The target is a Clostridia protein annotated as the cytotoxic translational repressor of a toxin-antitoxin system. The site spans an arginine-rich strand near its N-terminus, neighbouring strand residues and adjacent helices.

Target sequence: MTRRFRSTRKFDKQFKQLTSKTFKQAQKTIEIFMSDPTHPSLRYKKIQGTDNFYEISVNMSIRIIIEITIEASDQINTLYIIGTHDDVFPPK

Starting binder, a nanobody: QVQLQESGGGLVQPGSSLRLSCAASGFTFDDHYMAWVRQAPGKGPEWVSSISYEGSIKWYATSVKGRFSISRDNPSKTLYLQMNSLRPEDSAVYYCARALDLNPGGSIDYRGQGTQVTVSS

Folding the sequences together gives this model.
């Protein structure tokens, strides 16, 4: 199963609005997620109460929400939204 | 029909800069990931860079990271590649491409005719 990556338009806009420091931290987090989703710094976990949403941590306050779907046996990881816990939960 | 038209290539000396442009038509440019791919004579295609819908997420091949910069202007439906500190090994035909995802070396469904970049003394 090949891991593929996408982003939503909302995620892209939110990413542009990050401070320079948070932007660099988020880039690093995404690079780690793409190469090794088991890396402990991600604190990667499924969001309780959803079928297919997950979270990773950029820092103590900033989270990235990831939607996982399957297309033709590929795992599609969509960078869905980014922000503080109150900004991103519940997803949708 | 999808059209991608590259321009801005040329013959330059090592250390020079070039800016490639790609004019897109025949599809909703804003709704697609875009990429640059290059191919040197006798070699397979090499992914260079990719960019997300709004231009906020950018990826580069290790061979060009720090020297090349991808950008897009959605109102004008144009993709760009700024190439700085050019080296002879950067010589290739450069293709603008529409991509299905953000993966380095990811899936390309259309590419243009290419523009030649030649770096030599």
């Amino acid at each position: 199963m090949t891991r593929r990556f996408r982003s939503t338009r909302k995620f892209d806009k939110q990413f542009k609005q990050l401070t320079s420091k948070t932007f660099k931290q988020a880039q690093k987090t995404i690079e780690i997620f793409m190469s090794d989703p088991t890396h402990p710094s991600l604190r990667y976990k499924k969001i309780q109460g959803t079928d297919n949403f997950y979270e990773i941590s950029v820092n103590m306050s900033i989270r990235i929400i990831i939607e996982i779907t399957i297309e033709a046996s590929d795992q599609i990881n969509t960078l869905y939204i980014i922000g503080t816990h109150d900004d991103v939960f519940p997803p949708k | 029909q999808v059209q991608l038209q590259e321009s801005g290539g040329g013959l330059v000396q090592p250390g020079s800069s070039l800016r490639l442009s790609c004019a897109a038509s025949g599809f909703t440019f804003d709704d697609h990931y875009m990429a640059w791919v290059r191919q040197a004579p006798g070699k397979g295609p090499e992914w260079v860079s990719s960019i997300s819908y709004e231009g906020s997420i950018k990826w580069y091949a290790t061979s060009v990271k720090g020297r090349f910069s991808i950008s897009r202007d959605n109102p004008s439906k144009t993709l760009y590649l700024q190439m700085n500190s050019l080296r002879p090994e950067d010589s290739a035909v450069y293709y603008c491409a529409r991509a299905l995802d953000l993966n380095p070396g990811g899936s390309i469904d259309y590419r243009g005719q290419g523009t030649q970049v030649t770096v030599s003394s």

Numbering runs sequentially along each chain, without an antibody scheme. All structures and binding effects are computed rather than measured, so they may be mistaken. Each mutant is compared with the reference, the best design so far, and its changes are kept only if it comes out ahead.

## Asn103 to Gly

Asn103 in CDR3 hydrogen-bonds to the backbone of target Arg3 and Phe5 and rests against Arg4 and Phe5. What does glycine do here?

Predicted binding is stronger, and this mutant becomes the reference. Gly103 makes no lasting contact, but binder Tyr53 now meets target Thr8, and binder Trp59 meets target Phe5. A more flexible loop may let these other residues settle.

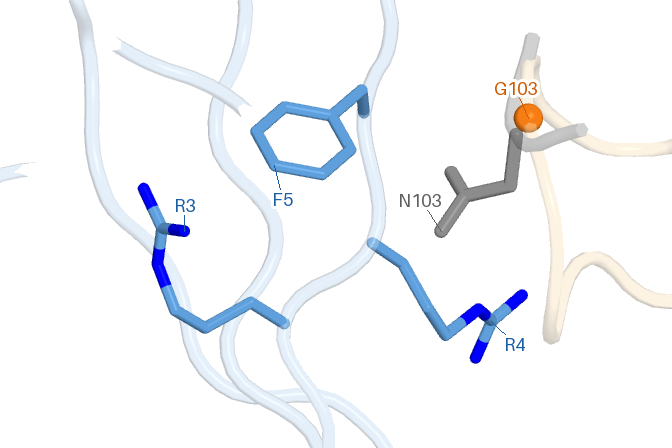
Asn103 to Gly beside target Arg3, Arg4 and Phe5, with the old side chain gray, the new orange and target residues blue. Each close-up shows one of several predicted models, with close polar atoms joined by dashes; the discussion ignores those that don't recur across predictions.

## Tyr33 to His

Tyr33 in CDR1 lies against target Arg6 and hydrogen-bonds to the Ser7 backbone. How does histidine compare?

The prediction is essentially unchanged. His33 contacts only Ser7, a loss perhaps offset by new packing between binder Tyr53 and target Asp12.

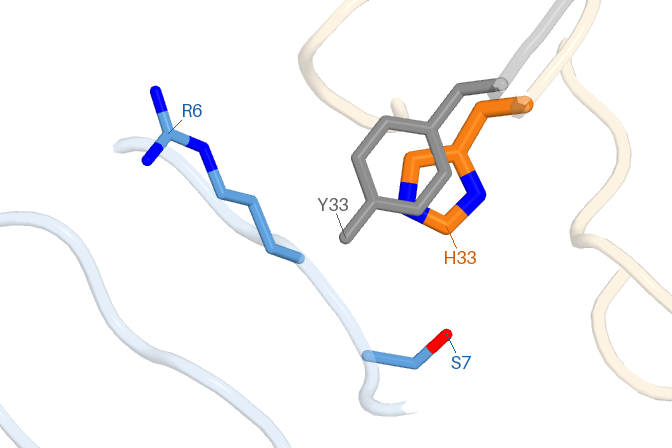
Tyr33 to His beside target Arg6 and Ser7.

## Glu54 to Ser, Leu100 to Ile

Glu54 in CDR2 forms a salt bridge with target Arg9, touches Asp12 and Lys13, and bonds to Asp12 through its backbone. In CDR3, the Leu100 backbone hydrogen-bonds to target Arg6. What follows from serine and isoleucine, respectively?

The pair ties with the reference in the prediction. Ser54 loses Arg9 and Lys13, and Ile100 only grazes target Arg4 and Arg6. An extra hydrogen bond from serine to Asp12 may compensate.

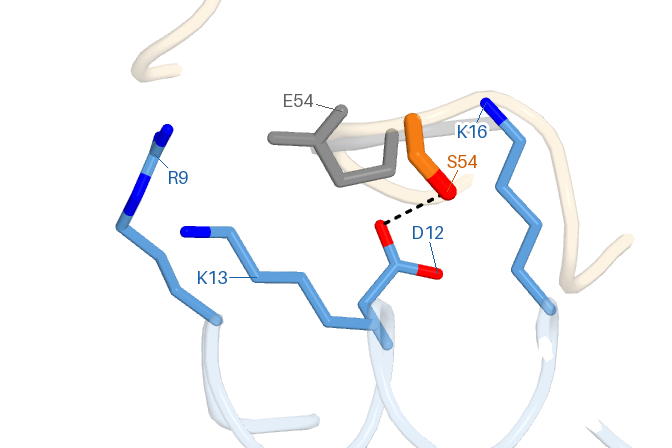
Glu54 to Ser beside target Arg9, Asp12, Lys13 and Lys16.

## Glu54 to Gln

What if Glu54, which pairs with target Arg9 and touches Asp12 and Lys13, becomes uncharged glutamine?

Predicted binding is weaker. Gln54 retains only the Asp12 contacts, and binder Ser56 leaves target Lys16. Glutamine probably suffers because it gives up Arg9 and Lys13 without adding a bond as serine does.

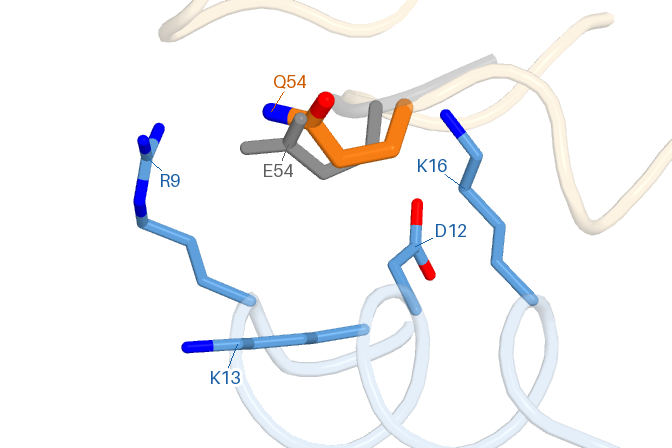
Glu54 to Gln beside target Arg9, Asp12, Lys13 and Lys16.

## Glu54 to Ile, Ser107 to Arg

Glu54 still contacts target Arg9, Asp12 and Lys13, while Ser107 in CDR3 just brushes target Arg4. How do isoleucine at 54 and arginine at 107 fare?

They come out ahead in the prediction, and both are kept. Ile54 loses the salt bridge but still covers Asp12 and Lys13. Arg107 pairs with target Glu71 and lies along Arg4, despite the like charges of target Arg4 and Arg6. The binder's Gly105 backbone also bonds to Arg4. Either change could account for the gain.

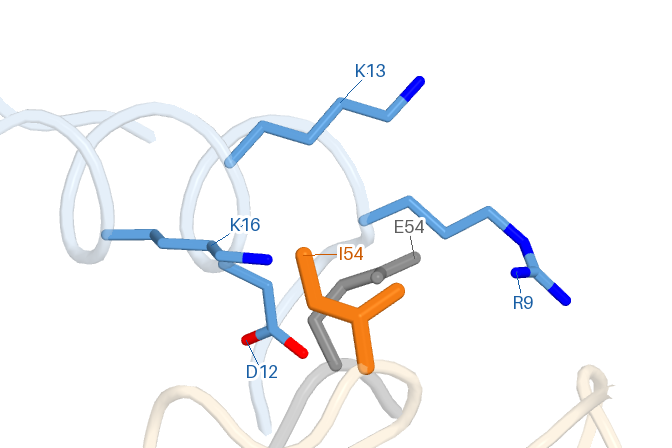
Glu54 to Ile beside target Arg9, Asp12, Lys13 and Lys16.

## Ser56 to Ala

Ser56 in CDR2 touches target Asp12 and Phe15 and hydrogen-bonds to the Asp12 backbone. What happens when alanine removes its hydroxyl?

Predicted binding holds steady. The bond disappears and binder Trp59 leaves target Ile30, but Ala56 and binder Ile54 both reach target Lys16, plausibly an even trade.

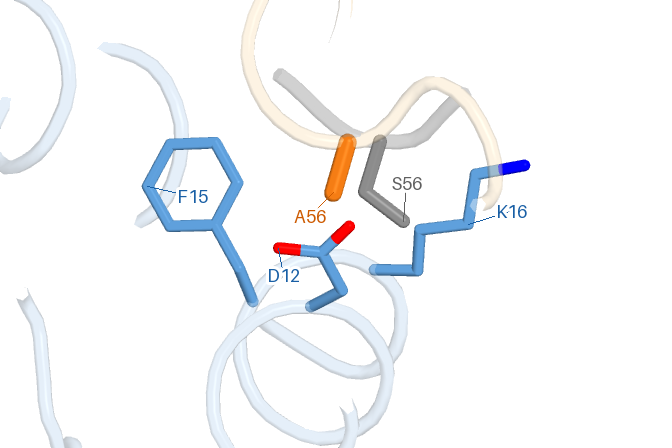
Ser56 to Ala beside target Asp12, Phe15 and Lys16.

## Asp101 to Glu

Asp101 in CDR3 touches target Arg4 and forms a salt bridge with Arg6. What does the longer glutamate do?

It makes little difference to predicted binding. Glu101 pairs with both arginines and reaches target Phe5. Losses elsewhere may cancel this: binder Leu100 and Leu102 give up contacts with Arg6, and binder Trp59 with target Ile30.

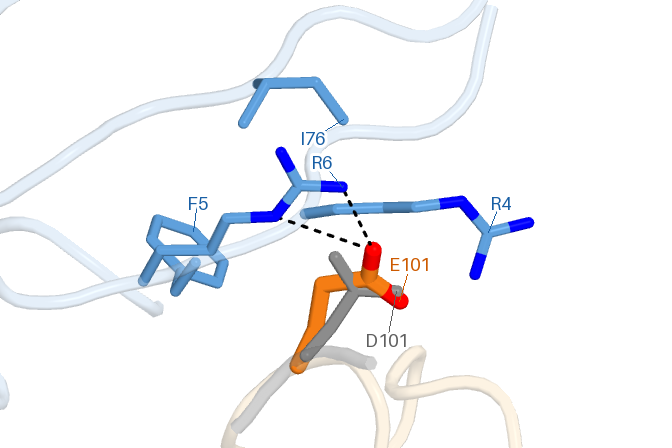
Asp101 to Glu beside target Arg4, Phe5, Arg6 and Ile76.

## Ile54 to Gln

Ile54 rests against target Asp12 and Lys13. How does glutamine compare?

This mutant falls behind in the prediction. Gln54 keeps the packing and backbone bond with Asp12 but misses Lys13. Isoleucine's nonpolar surface probably suits the hydrocarbon stem of that lysine better than an amide does.

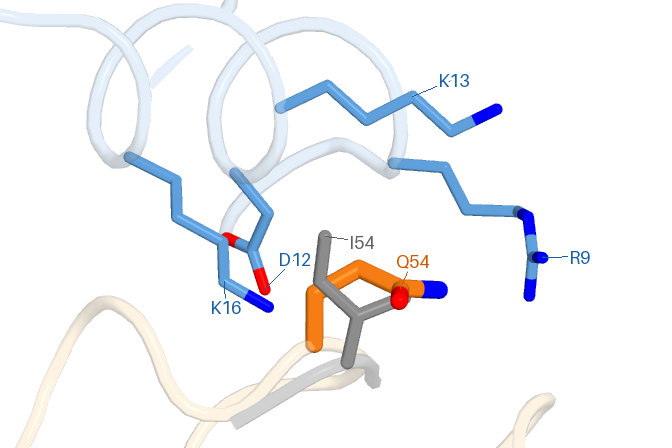
Ile54 to Gln beside target Arg9, Asp12, Lys13 and Lys16.

## Tyr33 to Phe

Tyr33 contacts target Arg6 and bonds to the Ser7 backbone. What comes of phenylalanine, the same ring without a hydroxyl?

Stronger predicted binding makes this the new reference. Phe33 lies against both Arg6 and Ser7. Binder Tyr53 gains packing with target Asp12, while binder Trp59 loses target Ile30. The ring's fit seems to matter more than the hydrogen bond.

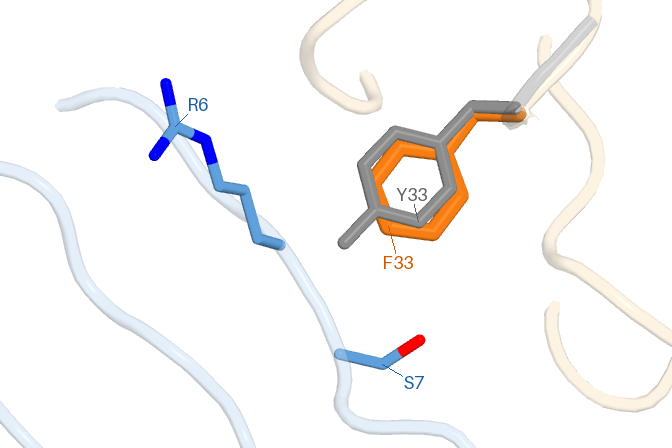
Tyr33 to Phe beside target Arg6 and Ser7.

## Leu100 to Val

Leu100 hydrogen-bonds through its backbone to target Arg6. What is the effect of the smaller valine?

Mutant and reference are about level in the prediction. Val100 keeps the bond, suggesting that this side chain contributes little.

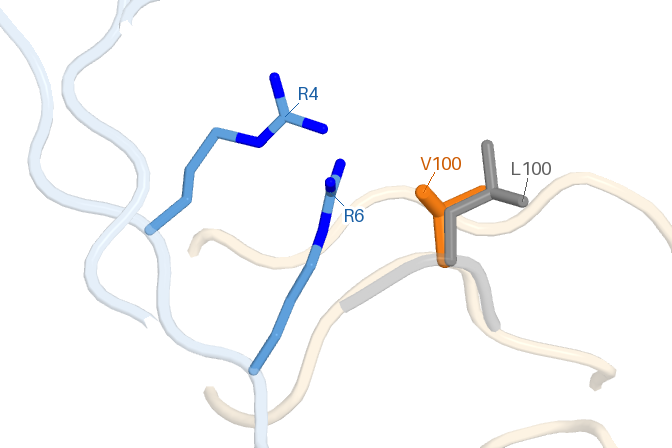
Leu100 to Val beside target Arg4 and Arg6.

## Arg107 to Pro

In the current reference, Arg107 lies against the like-charged target Arg4 and has no salt bridge to Glu71. What does proline do?

Predicted binding scarcely moves, so arginine stays. Pro107 still touches Arg4, apparently replacing what arginine supplies in this arrangement.

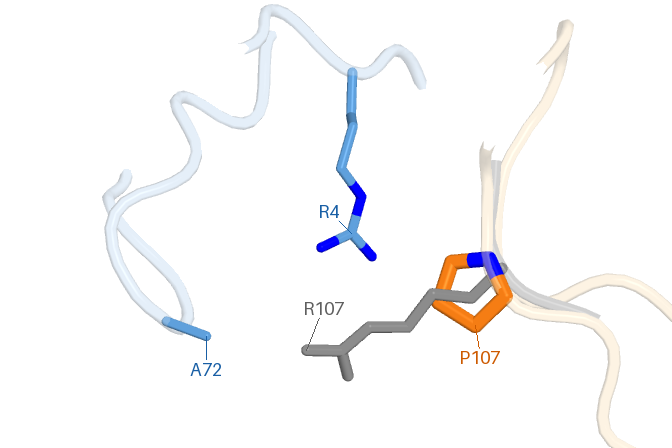
Arg107 to Pro beside target Arg4 and Ala72.

## Ile54 to Lys, Ser56 to Asp

Ile54 now touches target Asp12 and Lys16, Ser56 touches target Asp12 and Phe15, and both hydrogen-bond to Asp12. What if they become lysine and aspartate?

Predicted binding is far weaker. Lys54 keeps only its backbone bond, and Asp56 touches Phe15 and Lys16 but loses Asp12. Lysine near the target's lysines and aspartate near its Asp12 could each be repelled, though their effects cannot be separated.

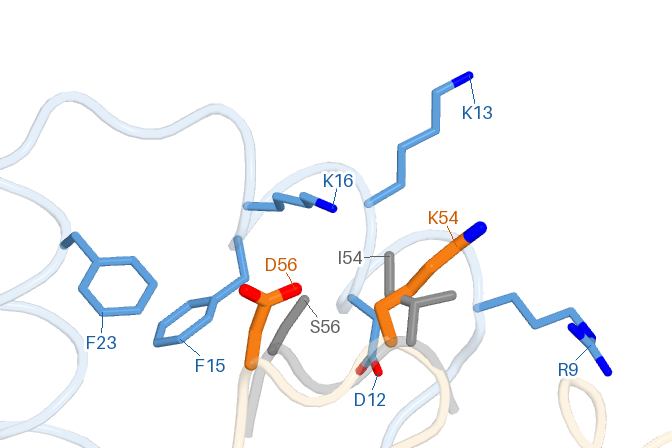
Ile54 to Lys and Ser56 to Asp beside target Asp12, Lys13, Phe15 and Lys16.

## Trp59 to Leu, Asp101 to Glu

Trp59 in CDR2 contacts target Phe5 and Met34, and Asp101 now pairs with target Arg4 and Arg6. How do leucine at 59 and glutamate at 101 fare together?

The mutant comes out ahead in the prediction and becomes the reference. Leu59 keeps Met34. Glu101 covers Arg4, Phe5 and Arg6 and pairs with Arg6, although it nears the like-charged target Glu71. Binder Ser56 reaches target Lys16, and the binder's Lys58 backbone bonds to target Gln27. Since Glu101 alone is neutral in an earlier reference, the gain probably comes from leucine or the combination.

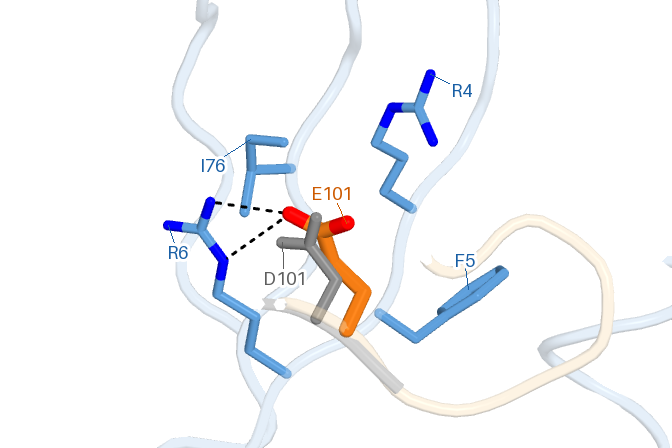
Asp101 to Glu beside target Arg4, Phe5, Arg6 and Ile76.

## Pro104 to Gly, Gly105 to Asp

In CDR3, Pro104 has no consistent contact, and the Gly105 backbone bonds to target Arg4. What follows from glycine at 104 and aspartate at 105?

The prediction is much the same. Gly104 remains free of the target, while Asp105 keeps the bond and adds a seemingly minor contact with target Thr2.

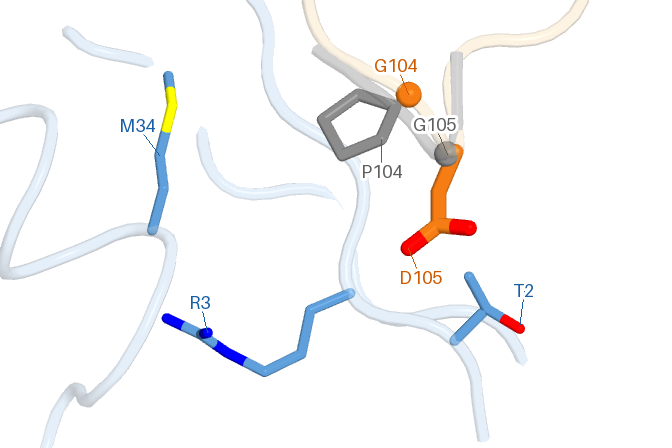
Pro104 to Gly and Gly105 to Asp beside target Thr2, Arg3 and Met34.

## Lys58 to Ile, Glu101 to Asp

The Lys58 backbone in CDR2 bonds to target Gln27, and Glu101 spans target Arg4, Phe5 and Arg6. What if they become isoleucine and aspartate?

Predicted binding weakens. Ile58 keeps its bond, and Asp101 pairs with both arginines but misses Phe5. Binder Ser56 and Ile57 lose target Lys16 and Phe15, respectively. Reduced packing may outweigh the added salt bridge, with either change possibly responsible.

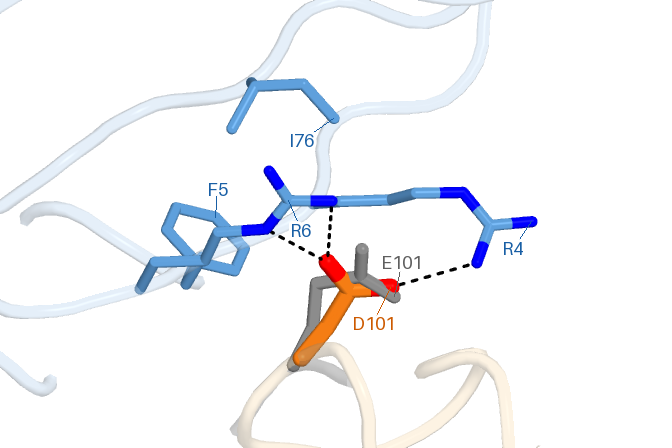
Glu101 to Asp beside target Arg4, Phe5, Arg6 and Ile76.

## Phe33 to His

Phe33 lies against target Arg6 and Ser7. How does histidine compare?

It comes out behind in the prediction. His33 only skims both residues, although binder Tyr53 gains a bond to the Ser7 backbone. The smaller, more polar ring probably fills this spot less well.

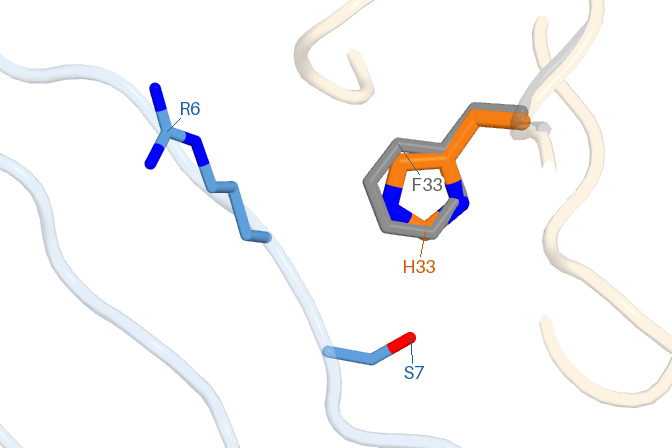
Phe33 to His beside target Arg6 and Ser7.

## Arg107 to Pro, with Leu59 and Glu101

Arg107 touches target Arg4 and, in this reference, forms a salt bridge with target Glu71. What does proline do here?

This mutant falls far behind in the prediction. Pro107 touches Arg4, but the salt bridge is gone, as is the bond from binder Gly105 to Arg4. The earlier proline has no such bridge to break, which may explain the contrast.

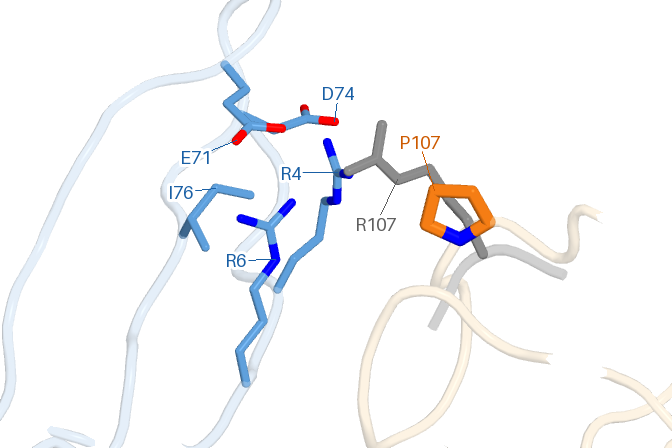
Arg107 to Pro beside target Arg4, Arg6 and Glu71.

## Phe33 to Glu

What happens when glutamate replaces Phe33, whose ring rests on target Arg6 and Ser7?

The result is weaker predicted binding. Glu33 hydrogen-bonds to Ser7 but forms no salt bridge with Arg6, and binder Tyr53 loses packing with target Asp12. A polar bond seems a poor substitute for the ring.

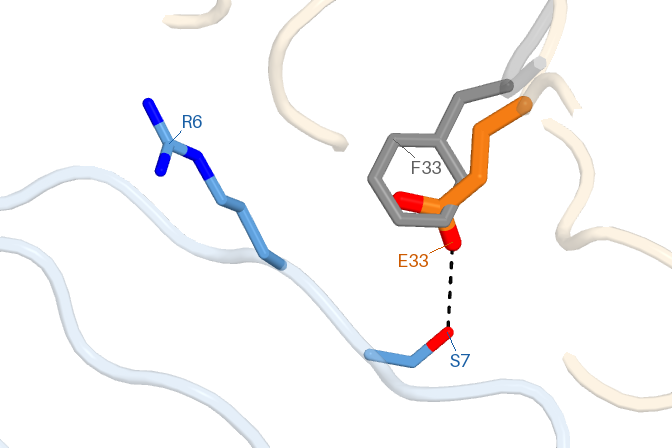
Phe33 to Glu beside target Arg6 and Ser7.

## Asp30 to Asn

Asp30 in CDR1 bonds through its backbone to target Arg9. What is the effect of neutral asparagine?

Predicted binding is about equal. Asn30 keeps the bond, which presumably needs no side-chain charge.

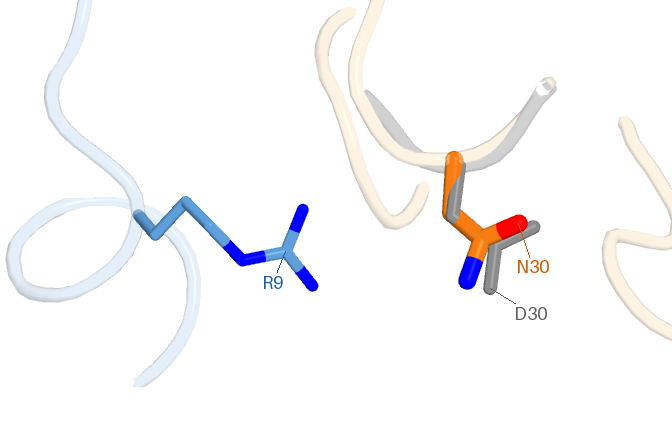
Asp30 to Asn beside target Arg9.

## What this target wants

The best design carries Tyr33 to Phe, Glu54 to Ile, Trp59 to Leu, Asp101 to Glu, Asn103 to Gly and Ser107 to Arg. Its predicted binding is far stronger than the starting nanobody's, and its interface is modelled with confidence.

Final sequence: QVQLQESGGGLVQPGSSLRLSCAASGFTFDDHFMAWVRQAPGKGPEWVSSISYIGSIKLYATSVKGRFSISRDNPSKTLYLQMNSLRPEDSAVYYCARALELGPGGRIDYRGQGTQVTVSS

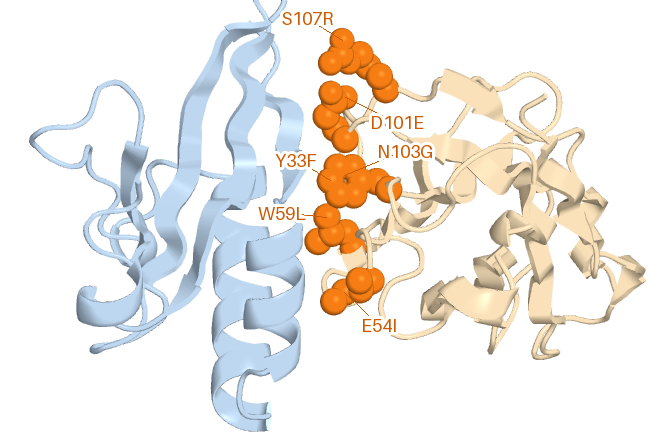
The final complex, with the target pale blue, the binder pale orange and side chains that differ from the start as orange spheres.

Along the target's arginine-rich strand, the predictions favor a nonpolar aromatic ring at binder position 33 and glycine at 103. They also favor arginine at 107 when it can reach target Glu71, and glutamate at 101 combined with leucine at 59, which rests on target Met34. Backbone bonds from binder Leu102 and Gly105 tie CDR3 to the strand.

Around target Asp12, they favor hydrophobic isoleucine at binder position 54 and a small, neutral residue at 56. Binder Ser52, Tyr53 and Ile57 also carry this patch, and binder Asp31 and Lys65 pair with target Arg9 and Glu31, though none of these is varied. Positions 30 and 100 tolerate conservative changes.

The predictions argue against histidine or glutamate at 33, glutamine at 54, lysine at 54 with aspartate at 56, isoleucine at 58 with aspartate at 101, and proline at 107 wherever it removes the salt bridge to target Glu71.